# Side-chain swaps in a minibinder against an Oligoflexus response regulator

The starting design is an 80-residue minibinder that lays two helices against a response regulator from Oligoflexus.

Target sequence: MTQERQAIILVIEDDDYCRDLLDQILTMNGYIVKVAHNGLEGLDMLHRVRPDLILLDMKMPVMNGWEFSRRLRLEKNNTVPFVIVSAAEDIQTRAQETGANGWLEKPFELESLLTIVESHLKKALNGNDGTRE

Starting binder sequence: MNLEELQDRERQLKANMEMRPSFFRDLSQEKIEAKGPEGAAEEIEDLGKMLFKGYFEAKAELKEVKKLRKAAAKREKRKQ

Modelled complex:
Amino acid sequence: MTQERQAIILVIEDDDYCRDLLDQILTMNGYIVKVAHNGLEGLDMLHRVRPDLILLDMKMPVMNGWEFSRRLRLEKNNTVPFVIVSAAEDIQTRAQETGANGWLEKPFELESLLTIVESHLKKALNGNDGTRE
Amino acid sequence: MNLEELQDRERQLKANMEMRPSFFRDLSQEKIEAKGPEGAAEEIEDLGKMLFKGYFEAKAELKEVKKLRKAAAKREKRKQ
Repeated sequence: MTQERQAIILVIEDDDYCRDLLDQILTMNGYIVKVAHNGLEGLDMLHRVRPDLILLDMKMPVMNGWEFSRRLRLEKNNTVPFVIVSAAEDIQTRAQETGANGWLEKPFELESLLTIVESHLKKALNGNDGTRE
Repeated sequence: MNLEELQDRERQLKANMEMRPSFFRDLSQEKIEAKGPEGAAEEIEDLGKMLFKGYFEAKAELKEVKKLRKAAAKREKRKQ
């Protein structure tokens, strides 16, 4: 047993195919995955679940990633990192404008997905160093 | 859906379709390296079924989205 608590990842993605693929791959790699079909569902989920990482698509119906990220930053203690996963052009600029902790352009390699997820989860776990104070 | 939305959907469908074969190759190779071709055969078959479950649905949707995008592009051109 390499850990006592599985990390929780919230995937906010309106595309059935990508959402299903991300759920399958991340679940197979030992993560607890919660899914939301749009930004509004994502915000509702955040009231019930405290994820360790959010994977966020920028273009979604109902509430797009811009509005979601803006509302997330208005929440008290908005320390949950999020990574933009999108086919959209200018993904780096969009990540900067939303304050995303990272980005992953579709299509992506499996190793890139798992690496960026693990990297931000390690940062979150080491970020508990602040709680030592 | 307007022209921009159809263009975005087409891009998304192409990316999703591309990722599934790429993941299948990577995961299959990983299993072969761990157990050999014969030892991994059942797992690879199951992996293929799982990863390609939505592939053909996405392919059919992509064909339809391309038709709609071309029609939308003609409408936008006539408005100019």

Helix 1 makes most of the contacts. Binder D8 and R9 form salt bridges with target K59 and D15, while binder M19, F23 and L27 cover a largely nonpolar patch that includes target L21, I25, P107, F108 and L110. Helix 2 rests against target Y17 and Q24.

All structures and binding changes here are computational predictions, not experimental observations. Each candidate swaps binder residues in the baseline, the best design up to that point.

## Candidate 1

K31->A removes a helix 1 lysine with no lasting target contact. On helix 2, G54->P and E57->A replace residues that respectively graze and lie against target Y17. The modelled interaction gets much weaker, and no reliable pose emerges. Proline disrupts helical hydrogen bonding, making it the likeliest cause, though it is not tested alone.

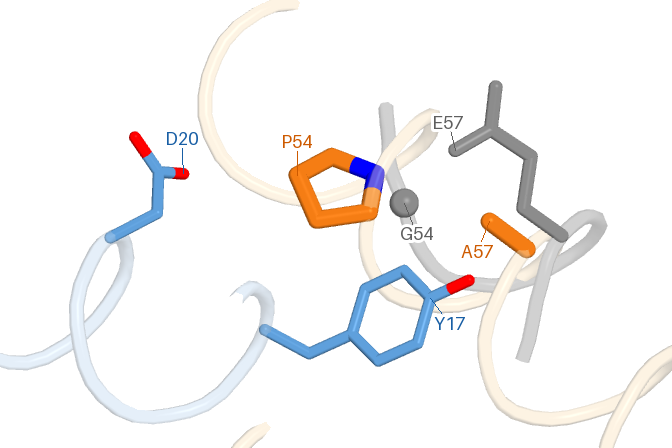
E57->A and G54->P are overlaid on the baseline pose near target Y17 and D20, with old side chains gray, new ones orange and target residues blue. In every panel, a dashed line is a polar contact in that particular model; the description keeps to bonds found in a majority of the models.

## Candidate 2

R9->E reverses the charge that pairs with target D15, L27->D replaces a leucine against target L110, and A58->V enlarges a contact with target Y17. The set is predicted to destabilize the complex severely, leaving the binder's placement uncertain. One acid facing an aspartate and another facing a nonpolar surface could both be costly.

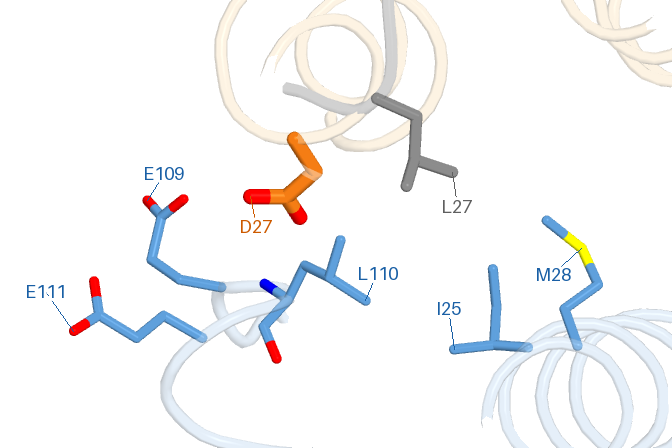
L27->D is overlaid on the baseline pose near target I25, M28 and L110.

## Candidate 3

On helix 1, Q7->E and K31->A alter positions without persistent contacts. Q12->N shortens a side chain that hydrogen-bonds to target E13 and touches target D15. The modelled interaction weakens, with no dependable pose. Asparagine may fall short of target E13, but there are no contacts to confirm this.

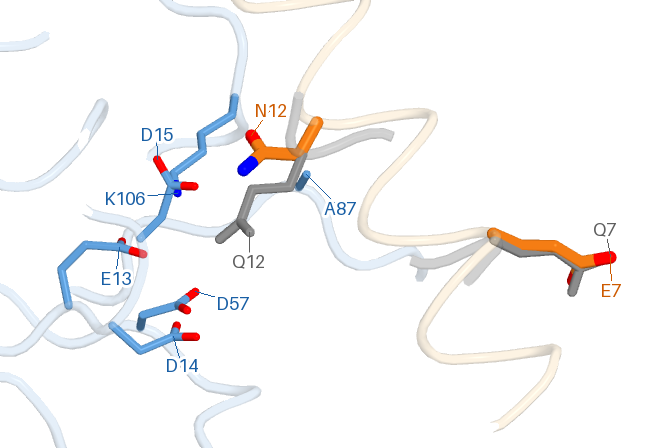
Q12->N and Q7->E are overlaid on the baseline pose near target E13, D14 and D15.

## Candidate 4

Q12->Y, N16->W and E18->L all lie on helix 1. Q12 and N16 hydrogen-bond to target E13 and D15 respectively, and E18 rests on target P107. Predicted binding falls sharply, and the binder cannot be placed with confidence. Two large rings may crowd a polar region that accommodated smaller amides.

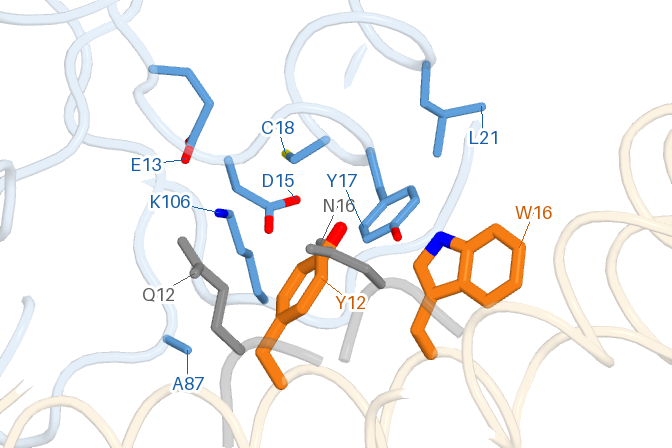
Q12->Y and N16->W are overlaid on the baseline pose near target E13, D15 and C18.

## Candidate 5

L6->A trims a helix 1 residue that makes no regular target contact, and E57->A trims the helix 2 glutamate against target Y17. The modelled interaction gets much stronger, and this becomes the baseline.

A6 stays off the interface, while A57 keeps the contact with target Y17 and adds a backbone hydrogen bond to it. Binder R9 also reaches that tyrosine, although Q12 and N16 lose their packing against target D15 and C18. A smaller residue at 57 plausibly lets the ring settle closer, but the two swaps are not separated. E57->A was also in candidate 1, so that loss probably arose from the accompanying swaps.

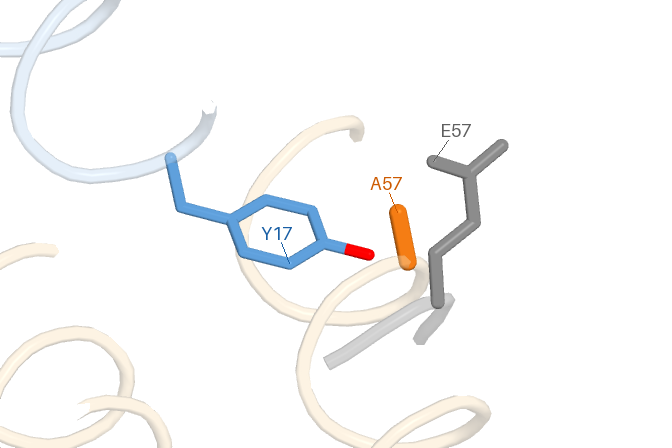
E57->A is shown beside target Y17.

## Candidate 6

R11->S removes a positive charge near target K59, and L47->A shortens a helix 2 contact with target M28. R20->E replaces an arginine that bonds to the target Y17 backbone, pairs with target D20 and lies against target L21. A large destabilization is predicted, with no trustworthy pose. Turning the attraction to target D20 into repulsion may outweigh any relief near target K59.

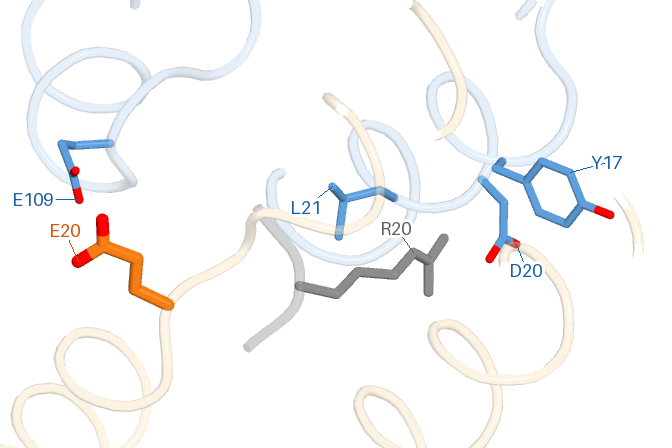
R20->E is overlaid on the baseline pose near target Y17, D20 and L21.

## Candidate 7

A15->T enlarges a residue against target K106 and P107, R20->I replaces the arginine spanning target Y17, D20 and L21, and L27->A shortens the contact with target L110. The modelled interaction gets weaker, and the binder adopts a different pose. I20 retains only target L21, while T15 and A27 lose their contacts. Removing both polar and nonpolar anchors may permit the shift.

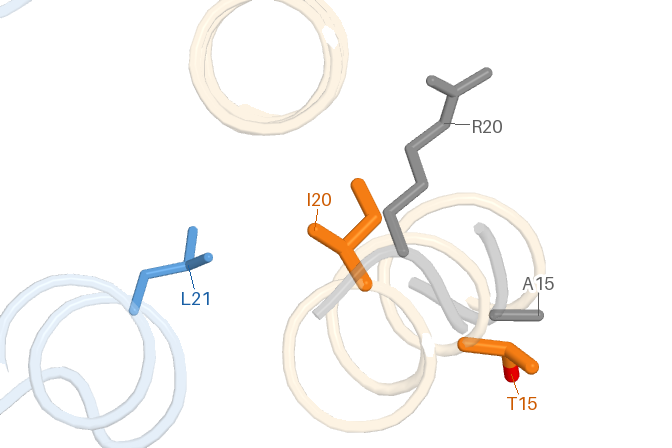
R20->I and A15->T are shown with target L21, the old binder overlaid on the new pose.

## Candidate 8

On helix 2, F52->L changes a residue with no sustained target contact, and G54->P replaces the glycine skimming target Y17. These swaps are predicted to destabilize the complex greatly, and no clear pose results. The proline, shared with candidate 1, again suggests a distorted helix.

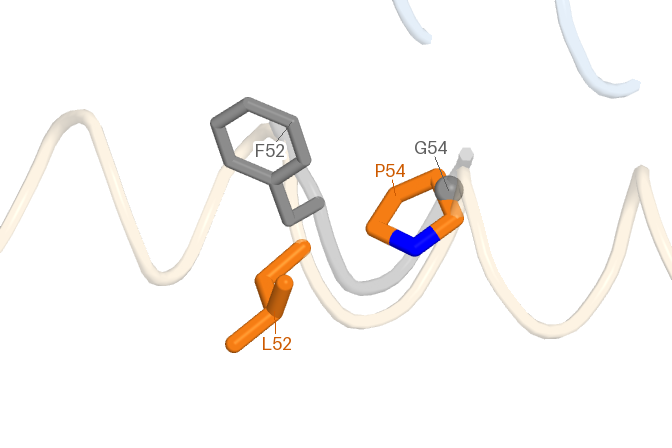
F52->L and G54->P are overlaid on the baseline pose, with no target residue near enough to draw.

## Candidate 9

E18->W puts an indole where glutamate meets target P107. P21->V and E30->Q change helix 1 positions that lack stable target contacts. The modelled interaction gets stronger, and all three swaps enter the baseline.

W18 spans target P107 and E109, V21 stays clear of the target, and Q30 brushes target L110. Binder D8 loses its packing against target K59 but keeps the salt bridge. Aromatic rings often pair well with proline, which may explain the gain, although removing binder P21 could also steady the helix.

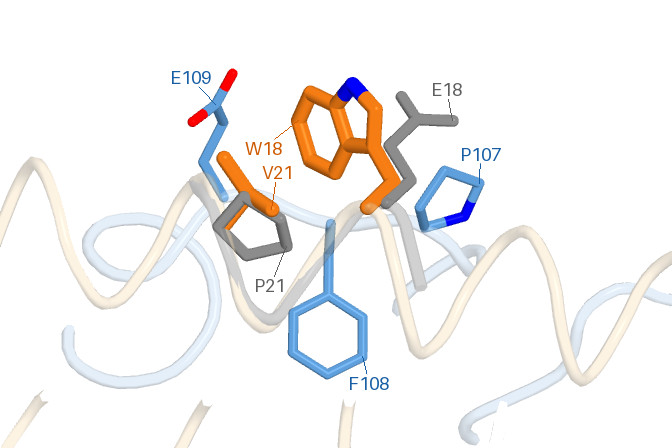
E18->W and P21->V are shown with target P107, F108 and E109.

## Candidate 10

R9->W replaces the arginine that pairs with target D15 and touches target Y17. N16->S shortens an amide now bonded to the target Y17 backbone, and L51->I alters a slight helix 2 contact with target L21 and I25. Predicted binding weakens.

W9 and I51 make no lasting contacts, and S16 only grazes target Y17 and C18. Binder D8 loses its salt bridge and M19 its contact with target L21. The missing polar links probably contribute to the decline.

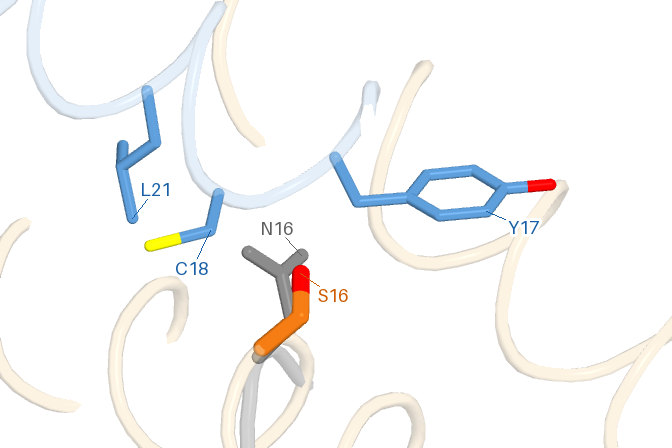
N16->S is shown with target Y17, C18 and L21.

## Candidate 11

W18->E takes the indole off target P107 and E109, and F52->L changes a helix 2 residue outside the interface. The pair is predicted to destabilize the complex. The binder moves to another pose, with E18 hydrogen-bonding to target Y17 and L52 against target L21, I25, F108 and L110. These new contacts apparently do not make up for the previous arrangement.

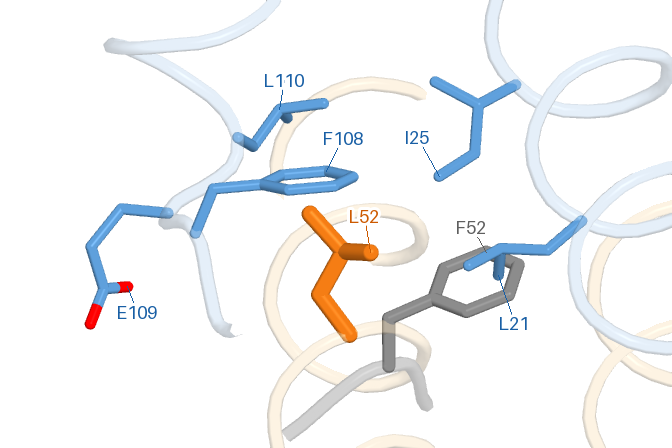
F52->L is shown with target L21, I25, F108 and L110, the old binder overlaid on the new pose.

## Candidate 12

E4->K reverses a charge at the edge of target K59. D26->G and L27->V shrink two residues against target L110, the first also close to the like-charged target E109. The modelled interaction gets weaker. K4 has no regular contact, G26 scarcely reaches target L110, and V27 still touches it. Thinner coverage of that leucine and glycine's poor helix propensity are plausible causes.

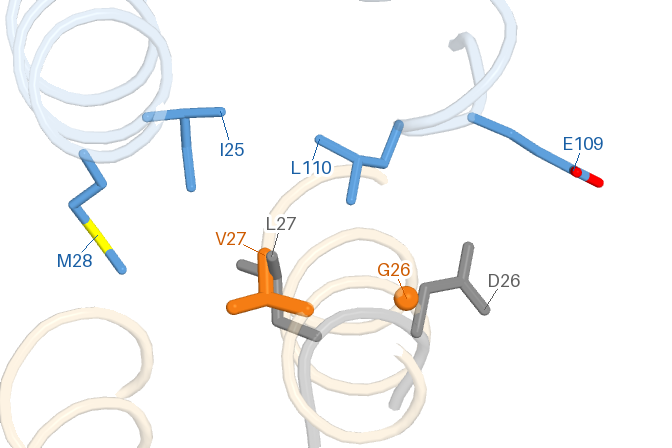
L27->V and D26->G are shown with target I25, M28, E109 and L110.

## Candidate 13

E4->D shortens the acid that brushes target K59. F23->L replaces the ring lying among target L21, I25, F108, E109 and L110. The modelled interaction becomes far weaker.

D4 loses its marginal contact. L23 keeps target L21, I25 and L110 but no longer reaches target F108 or E109. The swap at 23 is the likelier cause, since leucine is nonpolar but lacks the ring's breadth and aromatic pairing.

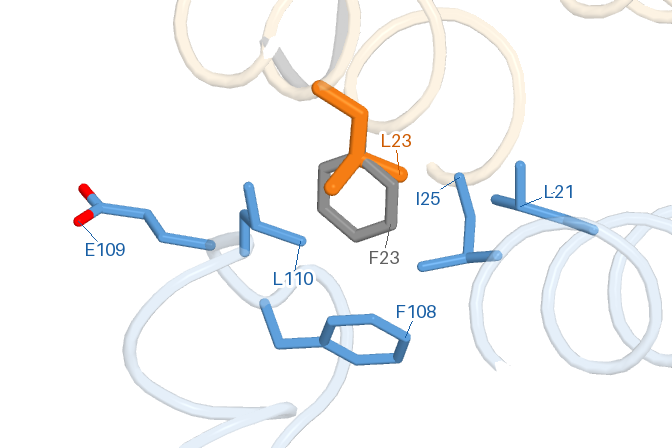
F23->L is shown among target L21, I25, F108, E109 and L110.

## Candidate 14

M19->K introduces a charge where methionine meets target L21, P107 and F108. D26->N neutralizes the acid beside target E109 and L110. The complex is predicted to be far less stable, and its pose is unresolved. Burying lysine among nonpolar side chains probably costs more than easing the acid repulsion returns.

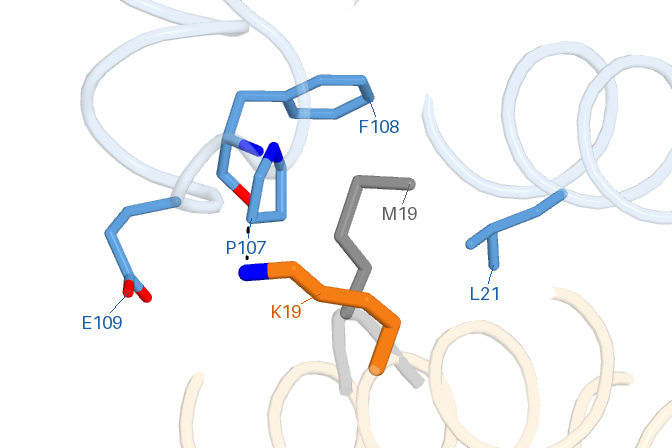
M19->K is overlaid on the baseline pose near target L21, P107 and F108.

## Candidate 15

A15->V on helix 1 and A58->R on helix 2 enlarge alanines that touch target P107 and Y17 respectively. The modelled interaction weakens.

V15 adds target K106, and R58 stays against target Y17. Binder N16 gains a hydrogen bond to target D15 and R20 now packs against target Y17, but L13 loses contact with the tyrosine and both N16 and A57 lose their hydrogen bonds to it. The extra bulk seems to disturb the fit around this ring.

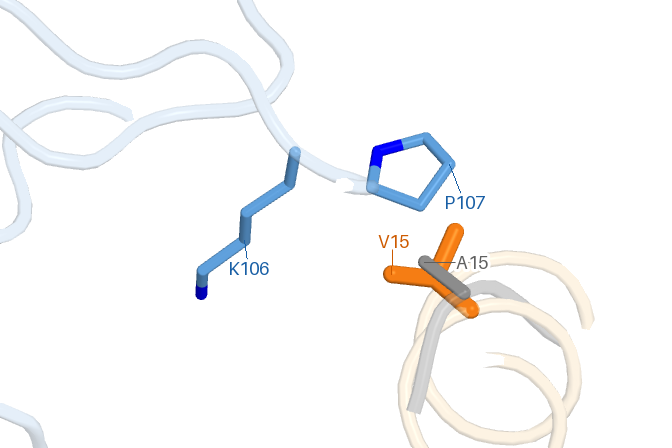
A15->V is shown with target K106 and P107.

## Candidate 16

E4->A removes a glancing contact with target K59, and A58->V adds bulk against target Y17. R20->K replaces the arginine that bonds to the target Y17 backbone and rests on target L21. These changes are predicted to destabilize the complex.

A4 makes no contact, and K20 loses the hydrogen bond and only skims target L21. V58 touches target Y17, but binder A57 no longer does. Charge alone appears insufficient at 20, and valine may hold helix 2 away from the tyrosine.

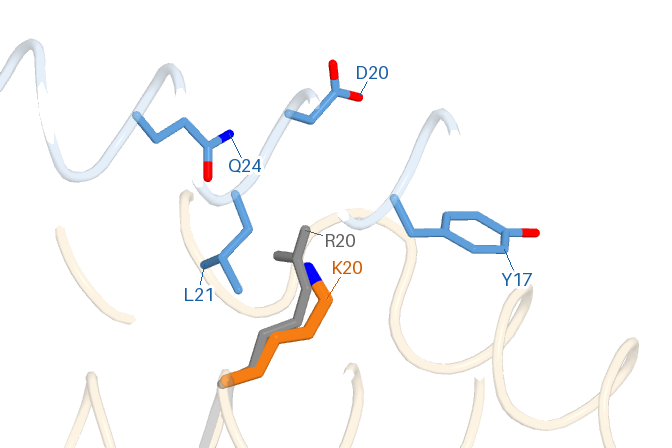
R20->K is shown with target Y17, D20, L21 and Q24.

## Candidate 17

R9->K changes the partner of target D15 and Y17, W18->E removes the ring over target P107 and E109, and D26->E lengthens the acid near target E109 and L110. Predicted binding gets weaker.

K9 keeps the salt bridge but loses target Y17, and E18 touches only target P107. E26 still meets target L110 but now approaches another acid, target E111. Binder E61 gains packing against target Y17, which apparently does not offset the reduced coverage at 9 and 18.

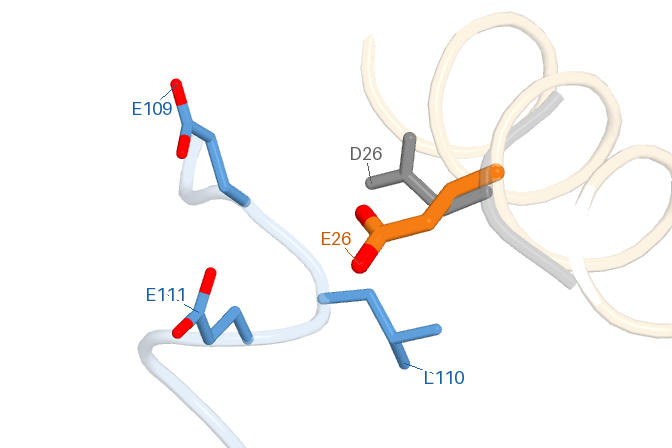
D26->E is shown with target E109, L110 and E111.

## Candidate 18

N16->G and A57->I replace two residues that touch and hydrogen-bond to target Y17, one from each helix. L47->E puts an acid against target M28. The modelled interaction gets much weaker.

G16 has no lasting contact, I57 touches target Y17 without the backbone bond, and E47 remains against target M28. Two lost hydrogen bonds and a charge beside a nonpolar residue could each contribute.

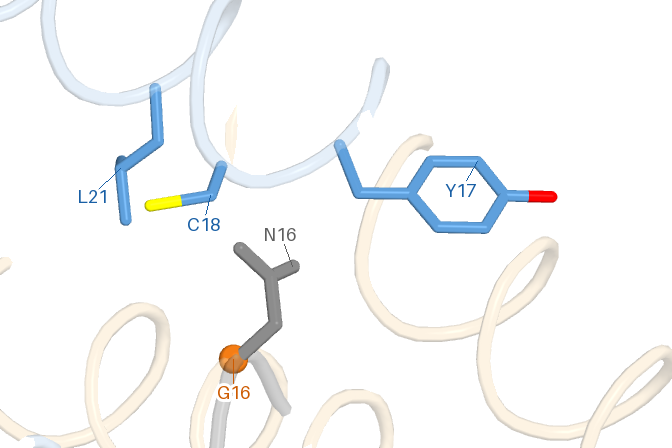
N16->G is shown with target Y17, C18 and L21.

## What this target wants from a binder

The best design is candidate 9, which carries L6->A, E18->W, P21->V, E30->Q and E57->A. Its interface is modelled with confidence, and it is predicted to bind much more strongly than the starting design.

Final binder sequence: MNLEEAQDRERQLKANMWMRVSFFRDLSQQKIEAKGPEGAAEEIEDLGKMLFKGYFAAKAELKEVKKLRKAAAKREKRKQ

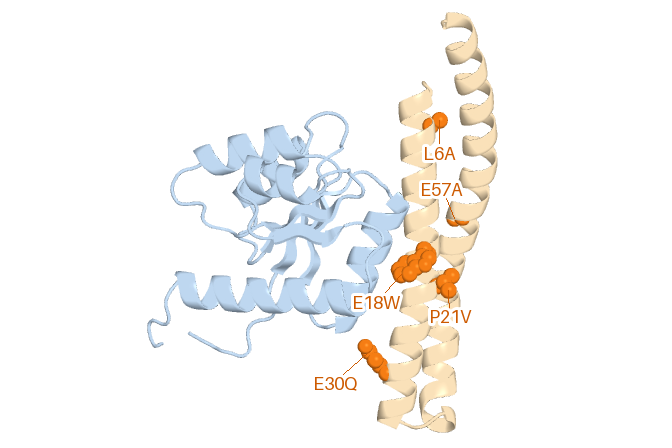
The whole final complex shows the target in pale blue, the binder in pale orange and the side chains that differ from the start as orange spheres.

Because every candidate combines swaps, preferences at single positions remain inferences. The predictions favor broad nonpolar coverage of target L21, I25, P107, F108 and L110, supplied by binder M19, an aromatic F23 and a full-length L27. They also favor tryptophan at binder 18 over target P107 and E109, and leucine at 47 against target M28.

Around target Y17, the favored arrangement has small alanines at binder 57 and 58, with N16 and R20 hydrogen-bonding to the tyrosine's backbone. Binder R9 both touches that residue and pairs with target D15, while binder D8 pairs with target K59.

The predictions argue against charges at binder 19, 27 or 47, acids at 9 or 20, added bulk at 15, 57 or 58, and proline at 54 in helix 2. Even conservative replacements for binder R9, R20 and F23 give up modelled contacts, so side-chain shape appears to matter alongside charge and hydrophobicity.